Fitting a minibinder to a loop-rich site on glutathione peroxidase

A surface built mostly from loops poses an awkward chemical problem. This site, on a glutathione peroxidase from Kordiimonadales, mixes greasy side chains with arginines and exposed backbone groups, so a binder has to cover the nonpolar parts without stranding the polar ones away from water. Every structure and binding outcome described here came from computation, not experiment.

The target sequence: MSAYQFSLSPLTGAAPIRLSDYRGRPVLVINTASKCRFTNQYEGLQALYEKYRQAGLALIGVPSDDFAKQEFALADQIAQFCMVNYGVSFPMAAKAHVAGDAAIPLFKWLAEEGGVNAPPRWNFHKYLIGMDGKLVGFWPSIVGPDNKLITDRIEEELAKVTAPV

The starting binder, 89 residues long: GPKEFFPPDLTPEERAGREAIVDEVIAFSKQMKEEGAKIFEGLTVEEKKKIFKEQLDDLNGGAFADEFDSMVDYIEENRPDDYDFLFLQ

Computed backbone of the complex, before any changes:
Amino acid sequence: MSAYQFSLSPLTGAAPIRLSDYRGRPVLVINTASKCRFTNQYEGLQALYEKYRQAGLALIGVPSDDFAKQEFALADQIAQFCMVNYGVSFPMAAKAHVAGDAAIPLFKWLAEEGGVNAPPRWNFHKYLIGMDGKLVGFWPSIVGPDNKLITDRIEEELAKVTAPV
Amino acid sequence: GPKEFFPPDLTPEERAGREAIVDEVIAFSKQMKEEGAKIFEGLTVEEKKKIFKEQLDDLNGGAFADEFDSMVDYIEENRPDDYDFLFLQ
């Protein structure tokens, strides 16, 4: 079973975010929040996207208020906050549940695939989905998006996209 | 300079967030100690705390650097079994 079976409602617009559209590309999935101590990680996430998008990296942010209700109620508030404060240009999903029995199917699948430490415990938990739609890594909130634990794994996956001749 | 990880003016929501951060730090540090146990063999408590701080600062660009001592004090007082595993064993 792979991540490609899942779709997310978009934060803005009408077109669903279909994970199957990312076949052959690594995808970083992050549960986000606008009112969190870690919200400045949006800056690092945007920089990561800009650095690796031409090599094939995709990012998908999934806003949630599951952890201490640290997200805005309205989609327009979330979208304006991310754009105005951090210039976020990677796809963002509609606000969703990401933990527990109410979690959306993608996050239930991520928790099952990653095991005991894979469920998010706080905002800005990160999941890397590989070139074939399999979960290949995950990192807790305290690991910043510019950390080598994440970037080395991304580069390893990106090496599978193209091999220099 | 040193800062309190739990300053007195936190809302209940802010405090819950800081407690969740402590729980993640503990879980990550236990995993790293288990995976790299020989790194910690024969070290003093202070040497273990130094490595723990360096690893935490590396993870997040030093975001907790000024709050580290306060975080460790909180763990010692409120998570004593975890403190024992991380620093005394």
């Amino acid at each position: 079973m792979s991540a490609y079976q899942f779709s997310l409602s978009p934060l803005t617009g009408a077109a669903p975010i279909r994970l199957s559209d990312y076949r052959g590309r690594p995808v970083l999935v992050i549960n986000t929040a606008s009112k969190c101590r870690f919200t400045n990680q949006y800056e690092g996430l945007q920089a990561l996207y800009e650095k690796y998008r031409q090599a094939g990296l995709a990012l998908i942010g999934v806003p949630s208020d599951d952890f201490a209700k640290q997200e805005f109620a309205l989609a327009d508030q979330i979208a304006q906050f991310c754009m105005v404060n951090y210039g976020v240009s990677f796809p963002m999903a509609a606000k969703a549940h990401v933990a527990g029995d109410a979690a959306i199917p993608l996050f239930k699948w991520l928790a099952e695939e990653g095991g005991v430490n894979a469920p998010p415990r706080w905002n800005f938990h990160k999941y890397l989905i590989g070139m074939d739609g399999k979960l290949v890594g995950f990192w807790p909130s305290i690991v910043g998006p510019d950390n080598k634990l994440i970037t080395d794994r991304i580069e390893e996956e990106l090496a599978k996209v193209t091999a220099p001749v | 300079g040193p800062k309190e990880f739990f300053p007195p003016d936190l809302t209940p929501e802010e405090r819950a967030g800081r407690e969740a951060i402590v729980d993640e730090v503990i879980a990550f540090s236990k995993q790293m100690k288990e995976e790299g146990a020989k790194i910690f063999e024969g070290l003093t408590v202070e040497e273990k705390k130094k490595i723990f701080k360096e690893q935490l600062d590396d993870l997040n660009g030093g975001a907790f650097a000024d709050e580290f001592d306060s975080m460790v004090d909180y763990i010692e007082e409120n998570r004593p079994d975890d403190y024992d595993f991380l620093f005394l064993q």

In the starting model, the binder's first helix ran past target Phe38, Trp122 and the loop around Ile142. Its second helix met that loop too, and its third lay against target Arg37 and Phe38. Each round edited the parent sequence, meaning the best binder so far, and was compared with it.

Round 1. Once Gly17 to Asp and Asn60 to Asp were introduced, the binder was predicted to be far weaker. Gly17, in the first helix, had grazed target Trp122, while Asn60, in a loop, had brushed target Ile142 and Gly144. The variant had no reliable pose. Placing carboxylates beside nonpolar groups may have been costly, but neither edit could be blamed individually.

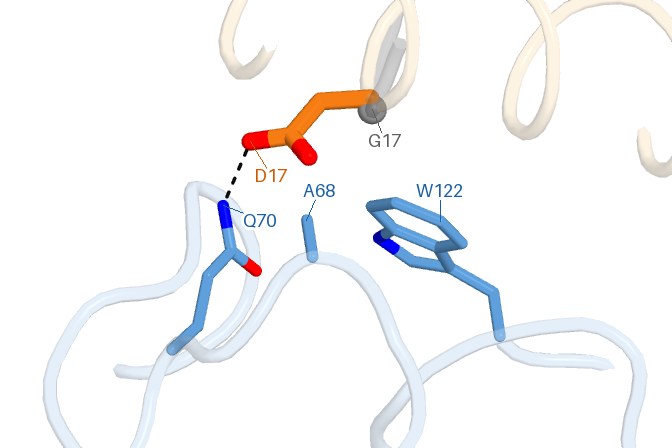
Gly17 to Asp near target Ala68, Gln70 and Trp122, with the old side chain in gray, the new one in orange and target residues in blue. Only one of the repeated predictions is pictured each time, with dashes for its possible hydrogen bonds; the discussion ignores those that don't recur across predictions.

Round 2. Versus the parent sequence, Glu24 to Tyr with Leu56 to Val bound far worse in the prediction. Glu24, in the first helix, had rested against target Arg121, Pro140 and Ser141 and hydrogen-bonded to that serine. Leu56, in the second helix, had only skimmed target Ile142. No convincing complex formed. The bulky tyrosine ring might have crowded the loop, though the valine could also have contributed.

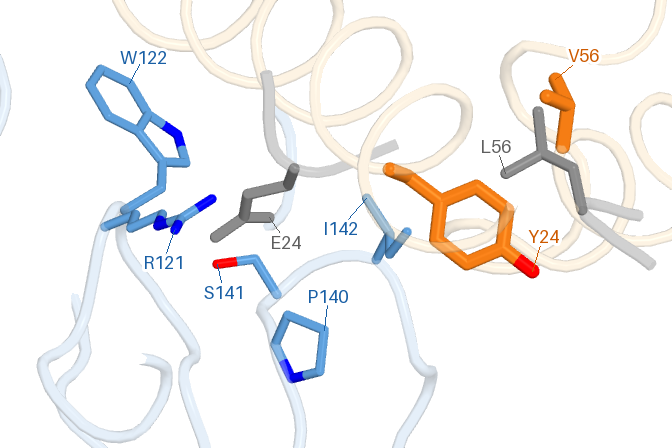
Glu24 to Tyr and Leu56 to Val, laid onto the earlier design's pose, with target Arg121, Trp122 and Pro140 to Ile142.

Round 3. With Phe5 to Trp and Asp58 to Asn in place, predicted binding fell sharply. Phe5, in an early loop, had lain at the fringe of target Arg37, and Asp58, in the second helix, had hydrogen-bonded through its backbone to target Asn147. Asparagine keeps that backbone, so the old contacts offered little explanation for the variant's uncertain placement.

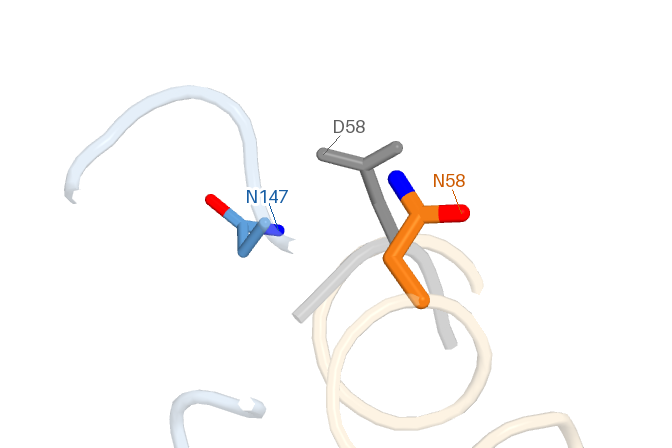
Asp58 to Asn, laid onto the earlier design's pose, beside target Asn147.

Round 4. Once Arg18 to Met and Glu24 to Pro were made, the binder became far weaker by prediction. Arg18, in the first helix, had sat near the like charge of target Arg37. Methionine removed that charge, yet the variant could not be placed with confidence. Proline lacks the amide hydrogen a helix relies on and cannot replace Glu24's bonds to target Ser141, making it the likelier culprit.

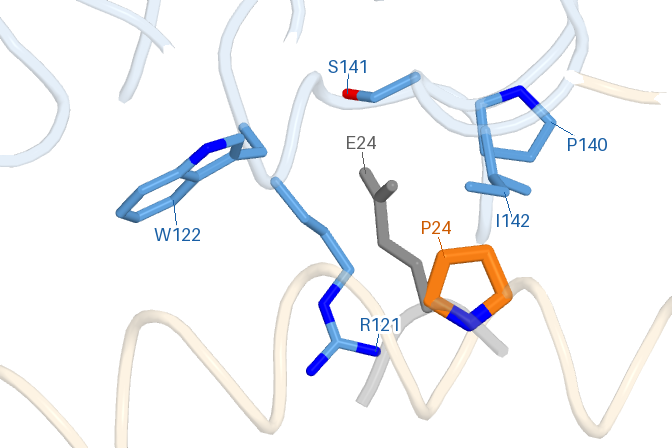
Glu24 to Pro, with target Arg121, Trp122 and Pro140 to Ile142.

Round 5. Against the parent sequence, Glu4 to Asp was predicted to bind probably worse. This shortened an acidic side chain in the binder's opening loop. Neither version touched the target consistently, so the contacts did not explain the possible loss.

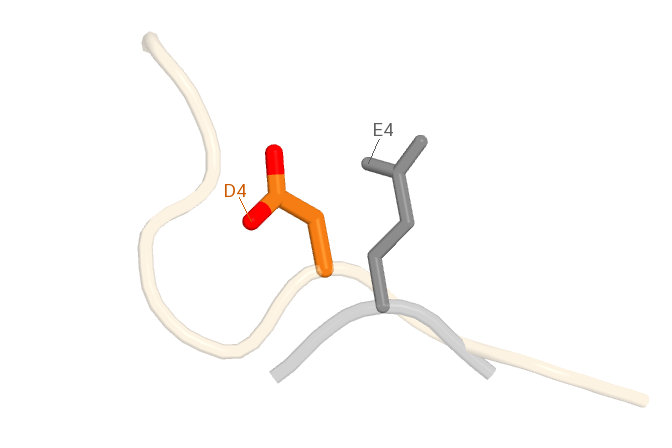
Glu4 to Asp, with no target residue close enough to be drawn.

Round 6. With Leu59 to Gln in place, modelled binding fell. Leu59, in the second helix, had nestled against target Ile142 and Val143 while its backbone hydrogen-bonded to that of target Gly144. The glutamine variant found no dependable pose. A polar amide presumably suited this greasy patch poorly, and the leucine's packing may also have held the backbones together.

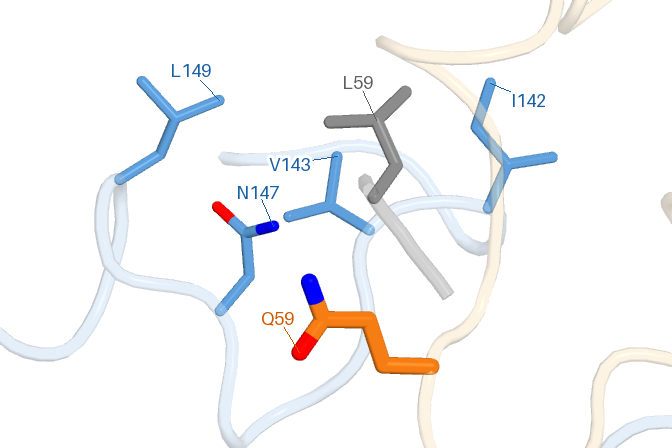
Leu59 to Gln, laid onto the earlier design's pose, with target Ile142, Val143, Asn147 and Leu149.

Round 7. Once Asp58 to Asn and Phe64 to Leu were introduced, the binder was predicted to be neither tighter nor weaker. Asn58 preserved the backbone bond to target Asn147, hinting that the tryptophan had been the trouble in round 3. In the third helix, Phe64 had covered target Arg37 and Phe38, whereas Leu64 only grazed target Arg37 and Ile142. The starting design remained the parent sequence.

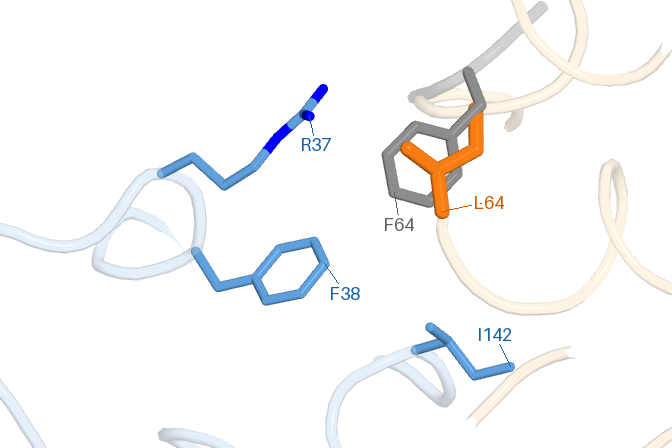
Phe64 to Leu, with target Arg37, Phe38 and Ile142.

Round 8. Versus the parent sequence, Arg18 to Asn with Asp23 to Glu was predicted to bind better. Where Arg18 had brought positive charge close to target Arg37, neutral Asn18 made a hydrogen bond to it. Position 23, also in the first helix, stayed at the edge of target Arg121. Elsewhere, binder Glu24 lost its packing against target Arg121, and binder Phe28 against target Leu149. Trading repulsion for a hydrogen bond was the plausible benefit, although it was not tested alone. Both edits were carried forward.

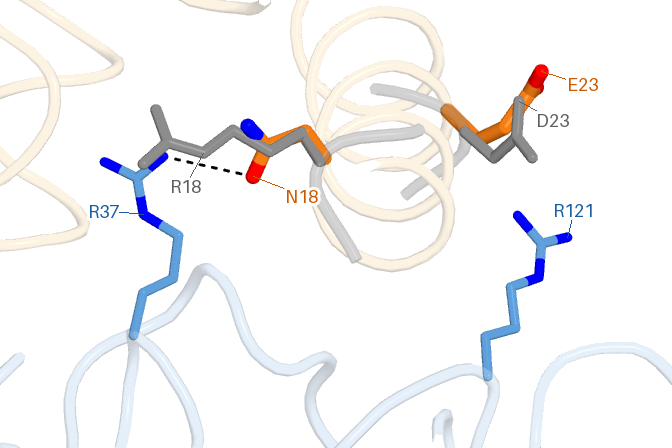
Arg18 to Asn and Asp23 to Glu, with target Arg37 and Arg121.

Round 9. With Ile21 to Gln and Glu24 to Val in place, computed binding dropped steeply. Ile21, in the first helix, had pressed against target Arg37 and Phe38, and Glu24 had been bonding to the backbone of target Ser141 and Ile142. No credible pose emerged. The pair made a hydrophobic contact polar and removed the glutamate's bonding group, and either change could have mattered.

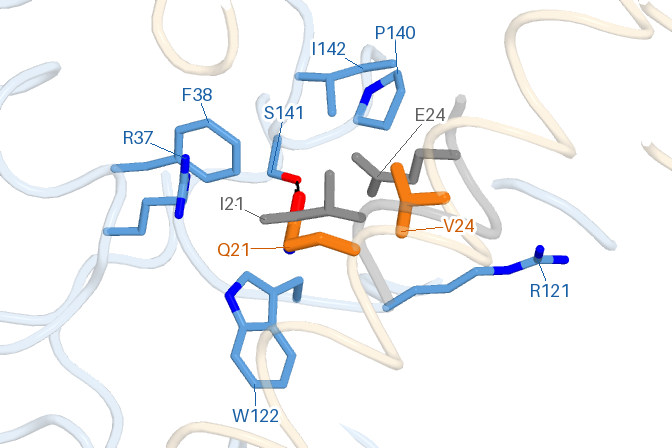
Ile21 to Gln and Glu24 to Val, with target Arg37, Phe38, Arg121, Trp122 and Pro140 to Ile142.

Round 10. Once Asn18 to Ile and Glu24 to Leu were introduced, the binder was expected to be far weaker. Isoleucine could not supply Asn18's hydrogen bond to target Arg37, nor leucine the glutamate's bonds to the target backbone at Ser141 and Ile142. The model gave no trustworthy arrangement, leaving the two effects unresolved.

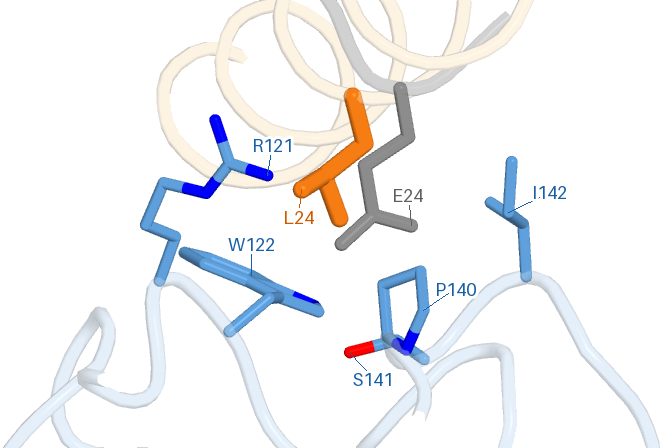
Glu24 to Leu, with target Arg121, Trp122 and Pro140 to Ile142.

Round 11. Compared with the parent sequence, Glu24 to Ile bound better in the prediction. The bonds to the target backbone disappeared, and Ile24 lay against target Arg121, Pro140 and Ile142. Those bonds were evidently dispensable, and a well-fitted hydrocarbon may have been worth more than a carboxylate partly shielded from water. The earlier valine and leucine had come with other edits, so their results could reflect either shape or those partners. Ile24 joined the parent sequence.

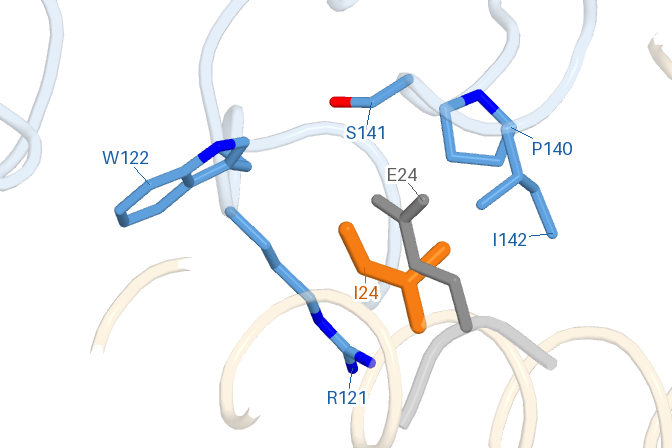
Glu24 to Ile, with target Arg121, Trp122 and Pro140 to Ile142.

Round 12. With Ala16 to Glu and Ala63 to Leu in place, predicted binding rose. Ala16, in the first helix, had hardly reached target Ala68 and Trp122, but the longer glutamate settled against both. In the third helix, Ala63 had brushed target Arg37, whereas Leu63 leaned on target Phe38. Both edits appeared to fill space that alanine left open, and both were kept, with their separate contributions unknown.

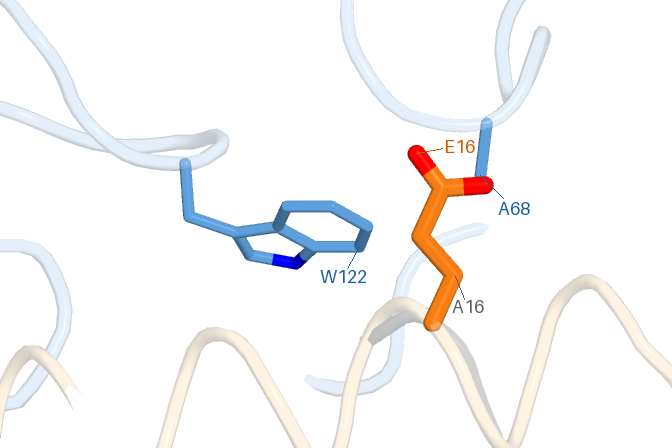
Ala16 to Glu, with target Ala68 and Trp122.

Round 13. Once Ile24 to Gln and Lys48 to Arg were made, the binder became far weaker in the model. Gln24 hydrogen-bonded to target Ser141 and the neighboring backbone but gave up packing against target Arg121. Binder Val25 also lost target Ile142, and binder Phe28 lost target Pro140 and Val143. Position 48, in the second helix, had no lasting target contact with either side chain.

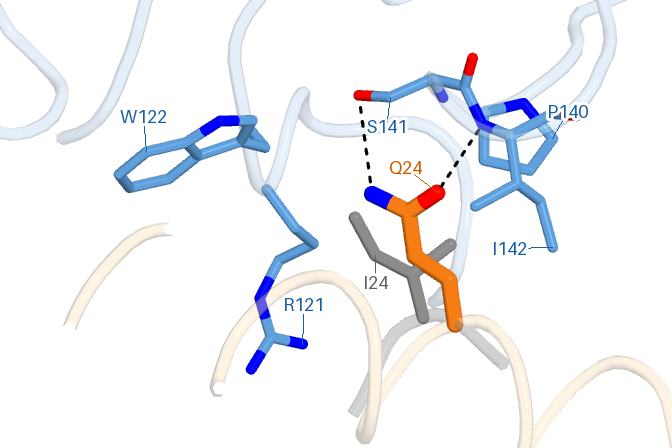
Ile24 to Gln, with target Arg121, Trp122 and Pro140 to Ile142.

Round 14. Versus the parent sequence, Ile24 to Gln alone was predicted to bind worse. The same hydrogen bonds formed, while binder Val25 came away from target Ile142, and binder Phe28 from target Pro140 and Ile142. This tied a loss to the glutamine itself and suggested that its bonds came at the expense of hydrophobic packing farther along the helix. Contacts did not clearly explain the larger drop with Arg48.

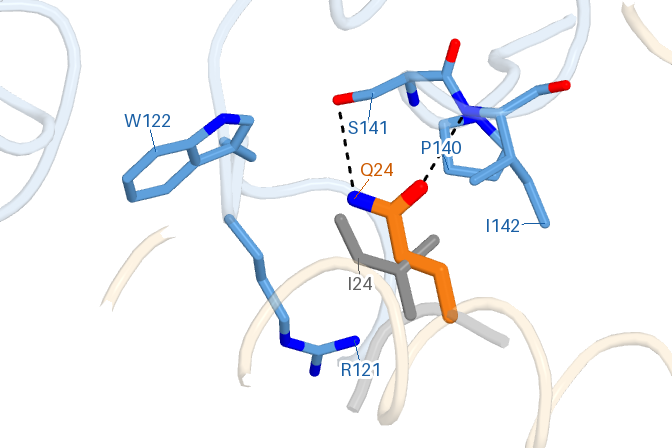
Ile24 to Gln on its own, with target Arg121, Trp122 and Pro140 to Ile142.

Round 15. With Ile24 to Leu and Phe64 to Leu in place, modelled binding fell a long way. Leu24 kept target Arg121 and Ile142 but missed Pro140, and Leu64 kept target Arg37 but missed Phe38. Binder Phe5 and Ile21 gained contact with target Arg37, while binder Glu16, Val25 and Phe28 lost target Trp122, Ile142 and Pro140, respectively. Leu64 had been tolerated in round 7, which cast suspicion on the differently branched Leu24, although the background had since changed.

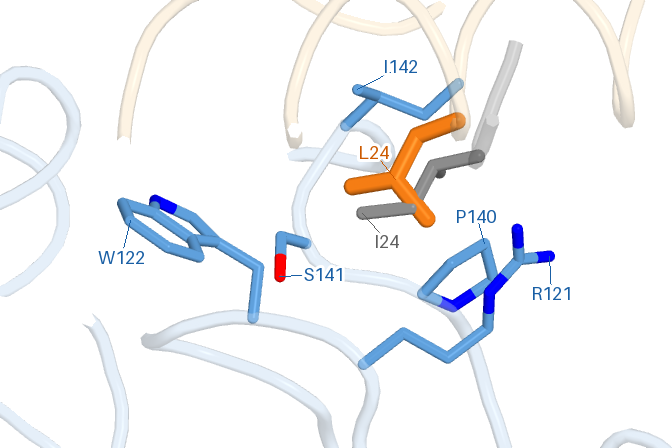
Ile24 to Leu, with target Arg121, Trp122 and Pro140 to Ile142.

Round 16. Once Asn60 to Thr was introduced, predicted binding was about the same. In the parent sequence, Asn60 hydrogen-bonded to the backbone of target Ile142; threonine packed against that residue instead. Binder Asp58 gained a hydrogen bond to target Asn147, and binder Glu13 lost touch with target Ala68. These exchanges seemed to balance, and Asn60 stayed.

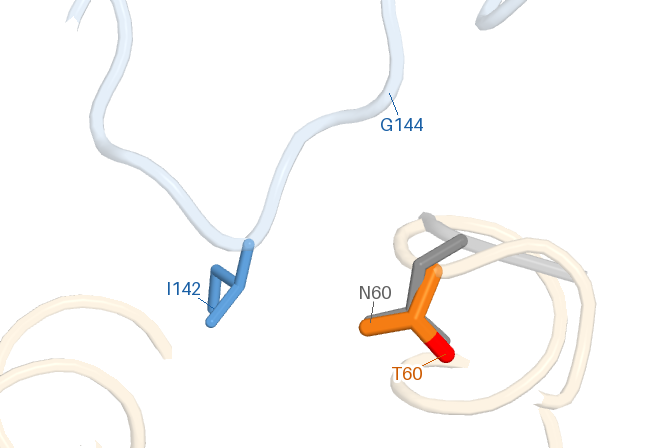
Asn60 to Thr, with target Ile142 and Gly144.

Round 17. Against the parent sequence, Pro2 to Arg with Ile24 to Gln bound worse by prediction. Position 2, in the opening loop, made no persistent target contact before or after. Gln24 again bonded to target Ser141 and the nearby backbone, while binder Val25 and Phe28 lost the same packing as in round 14. The glutamine seemed enough to account for the result.

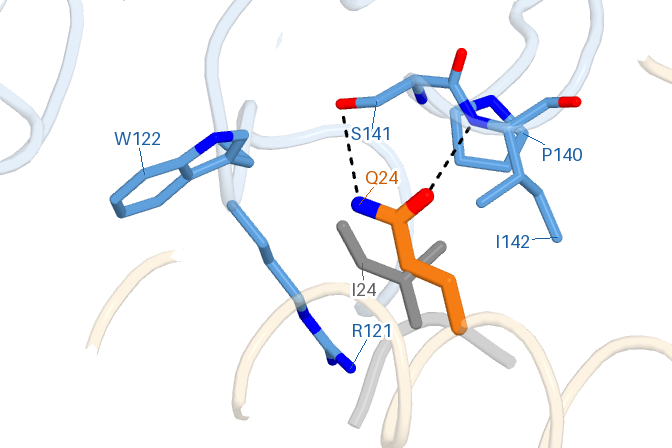
Ile24 to Gln, with target Arg121, Trp122 and Pro140 to Ile142 drawn nearby.

Round 18. With Glu13 to Ala and Ile21 to Leu in place, computed binding fell. Glu13, in the first helix, had rested on target Ala68, and Ile21 on target Phe38; both replacements made only glancing contacts. Binder Glu16 gained a bond to the backbone of target Ala68, but binder Val25 and Asn60 lost their interactions with target Ile142, and binder Phe64 its packing on target Arg37. The interface appeared to loosen, though neither edit was isolated.

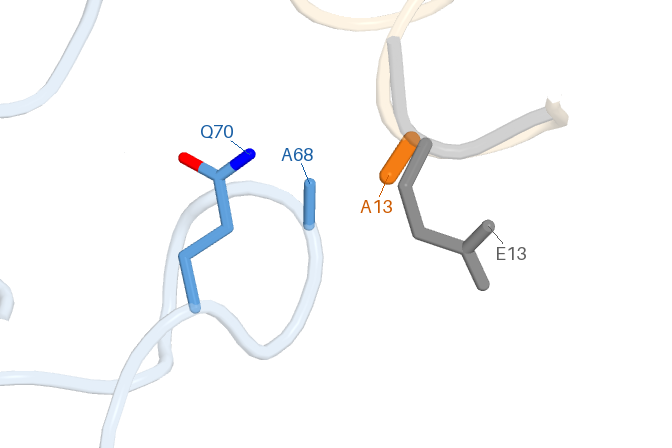
Glu13 to Ala, with target Ala68 and Gln70.

The best design overall came from round 12 and carried Ala16 to Glu, Arg18 to Asn, Asp23 to Glu, Glu24 to Ile and Ala63 to Leu. It was predicted to bind far better than the start, with a confidently modelled interface.

Its sequence: GPKEFFPPDLTPEEREGNEAIVEIVIAFSKQMKEEGAKIFEGLTVEEKKKIFKEQLDDLNGGLFADEFDSMVDYIEENRPDDYDFLFLQ

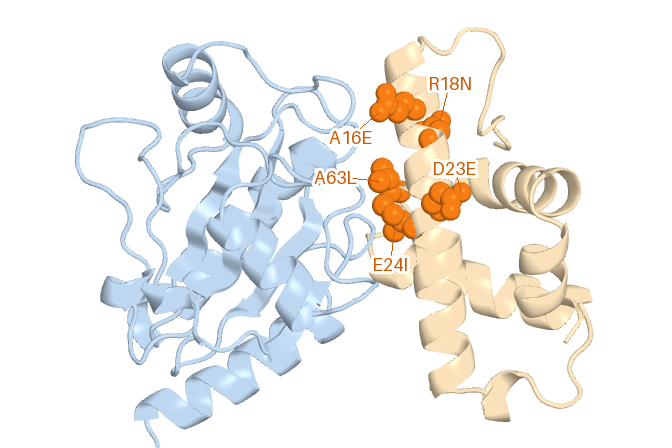
The whole final complex, with the target in pale blue, the binder in pale orange and side chains that differ from the start as orange spheres.

What this target wanted, according to the predictions, was close hydrophobic cover over its Pro140 to Val143 loop, supplied by binder Ile24, Val25, Phe28 and Leu59. Single edits supported isoleucine over glutamate or glutamine at 24, and leucine over glutamine at 59. Target Phe38 was covered by nonpolar side chains at binder positions 21, 63 and 64, while Glu13, Glu16 and Ala20 lined the patch formed by target Ala68 and Trp122.

Around that core, the predictions favored a neutral hydrogen-bond acceptor at binder position 18 facing target Arg37, alongside the salt bridge from binder Glu67. The backbone at binder positions 58 and 59 bonded to target Asn147 and Gly144, and position 60 accepted asparagine or threonine. The results argued against polar side chains in the greasy core, even ones that add hydrogen bonds. More tentatively, they argued against positive charge beside target Arg37 and against treating leucine and isoleucine as interchangeable at binder positions 21 and 24.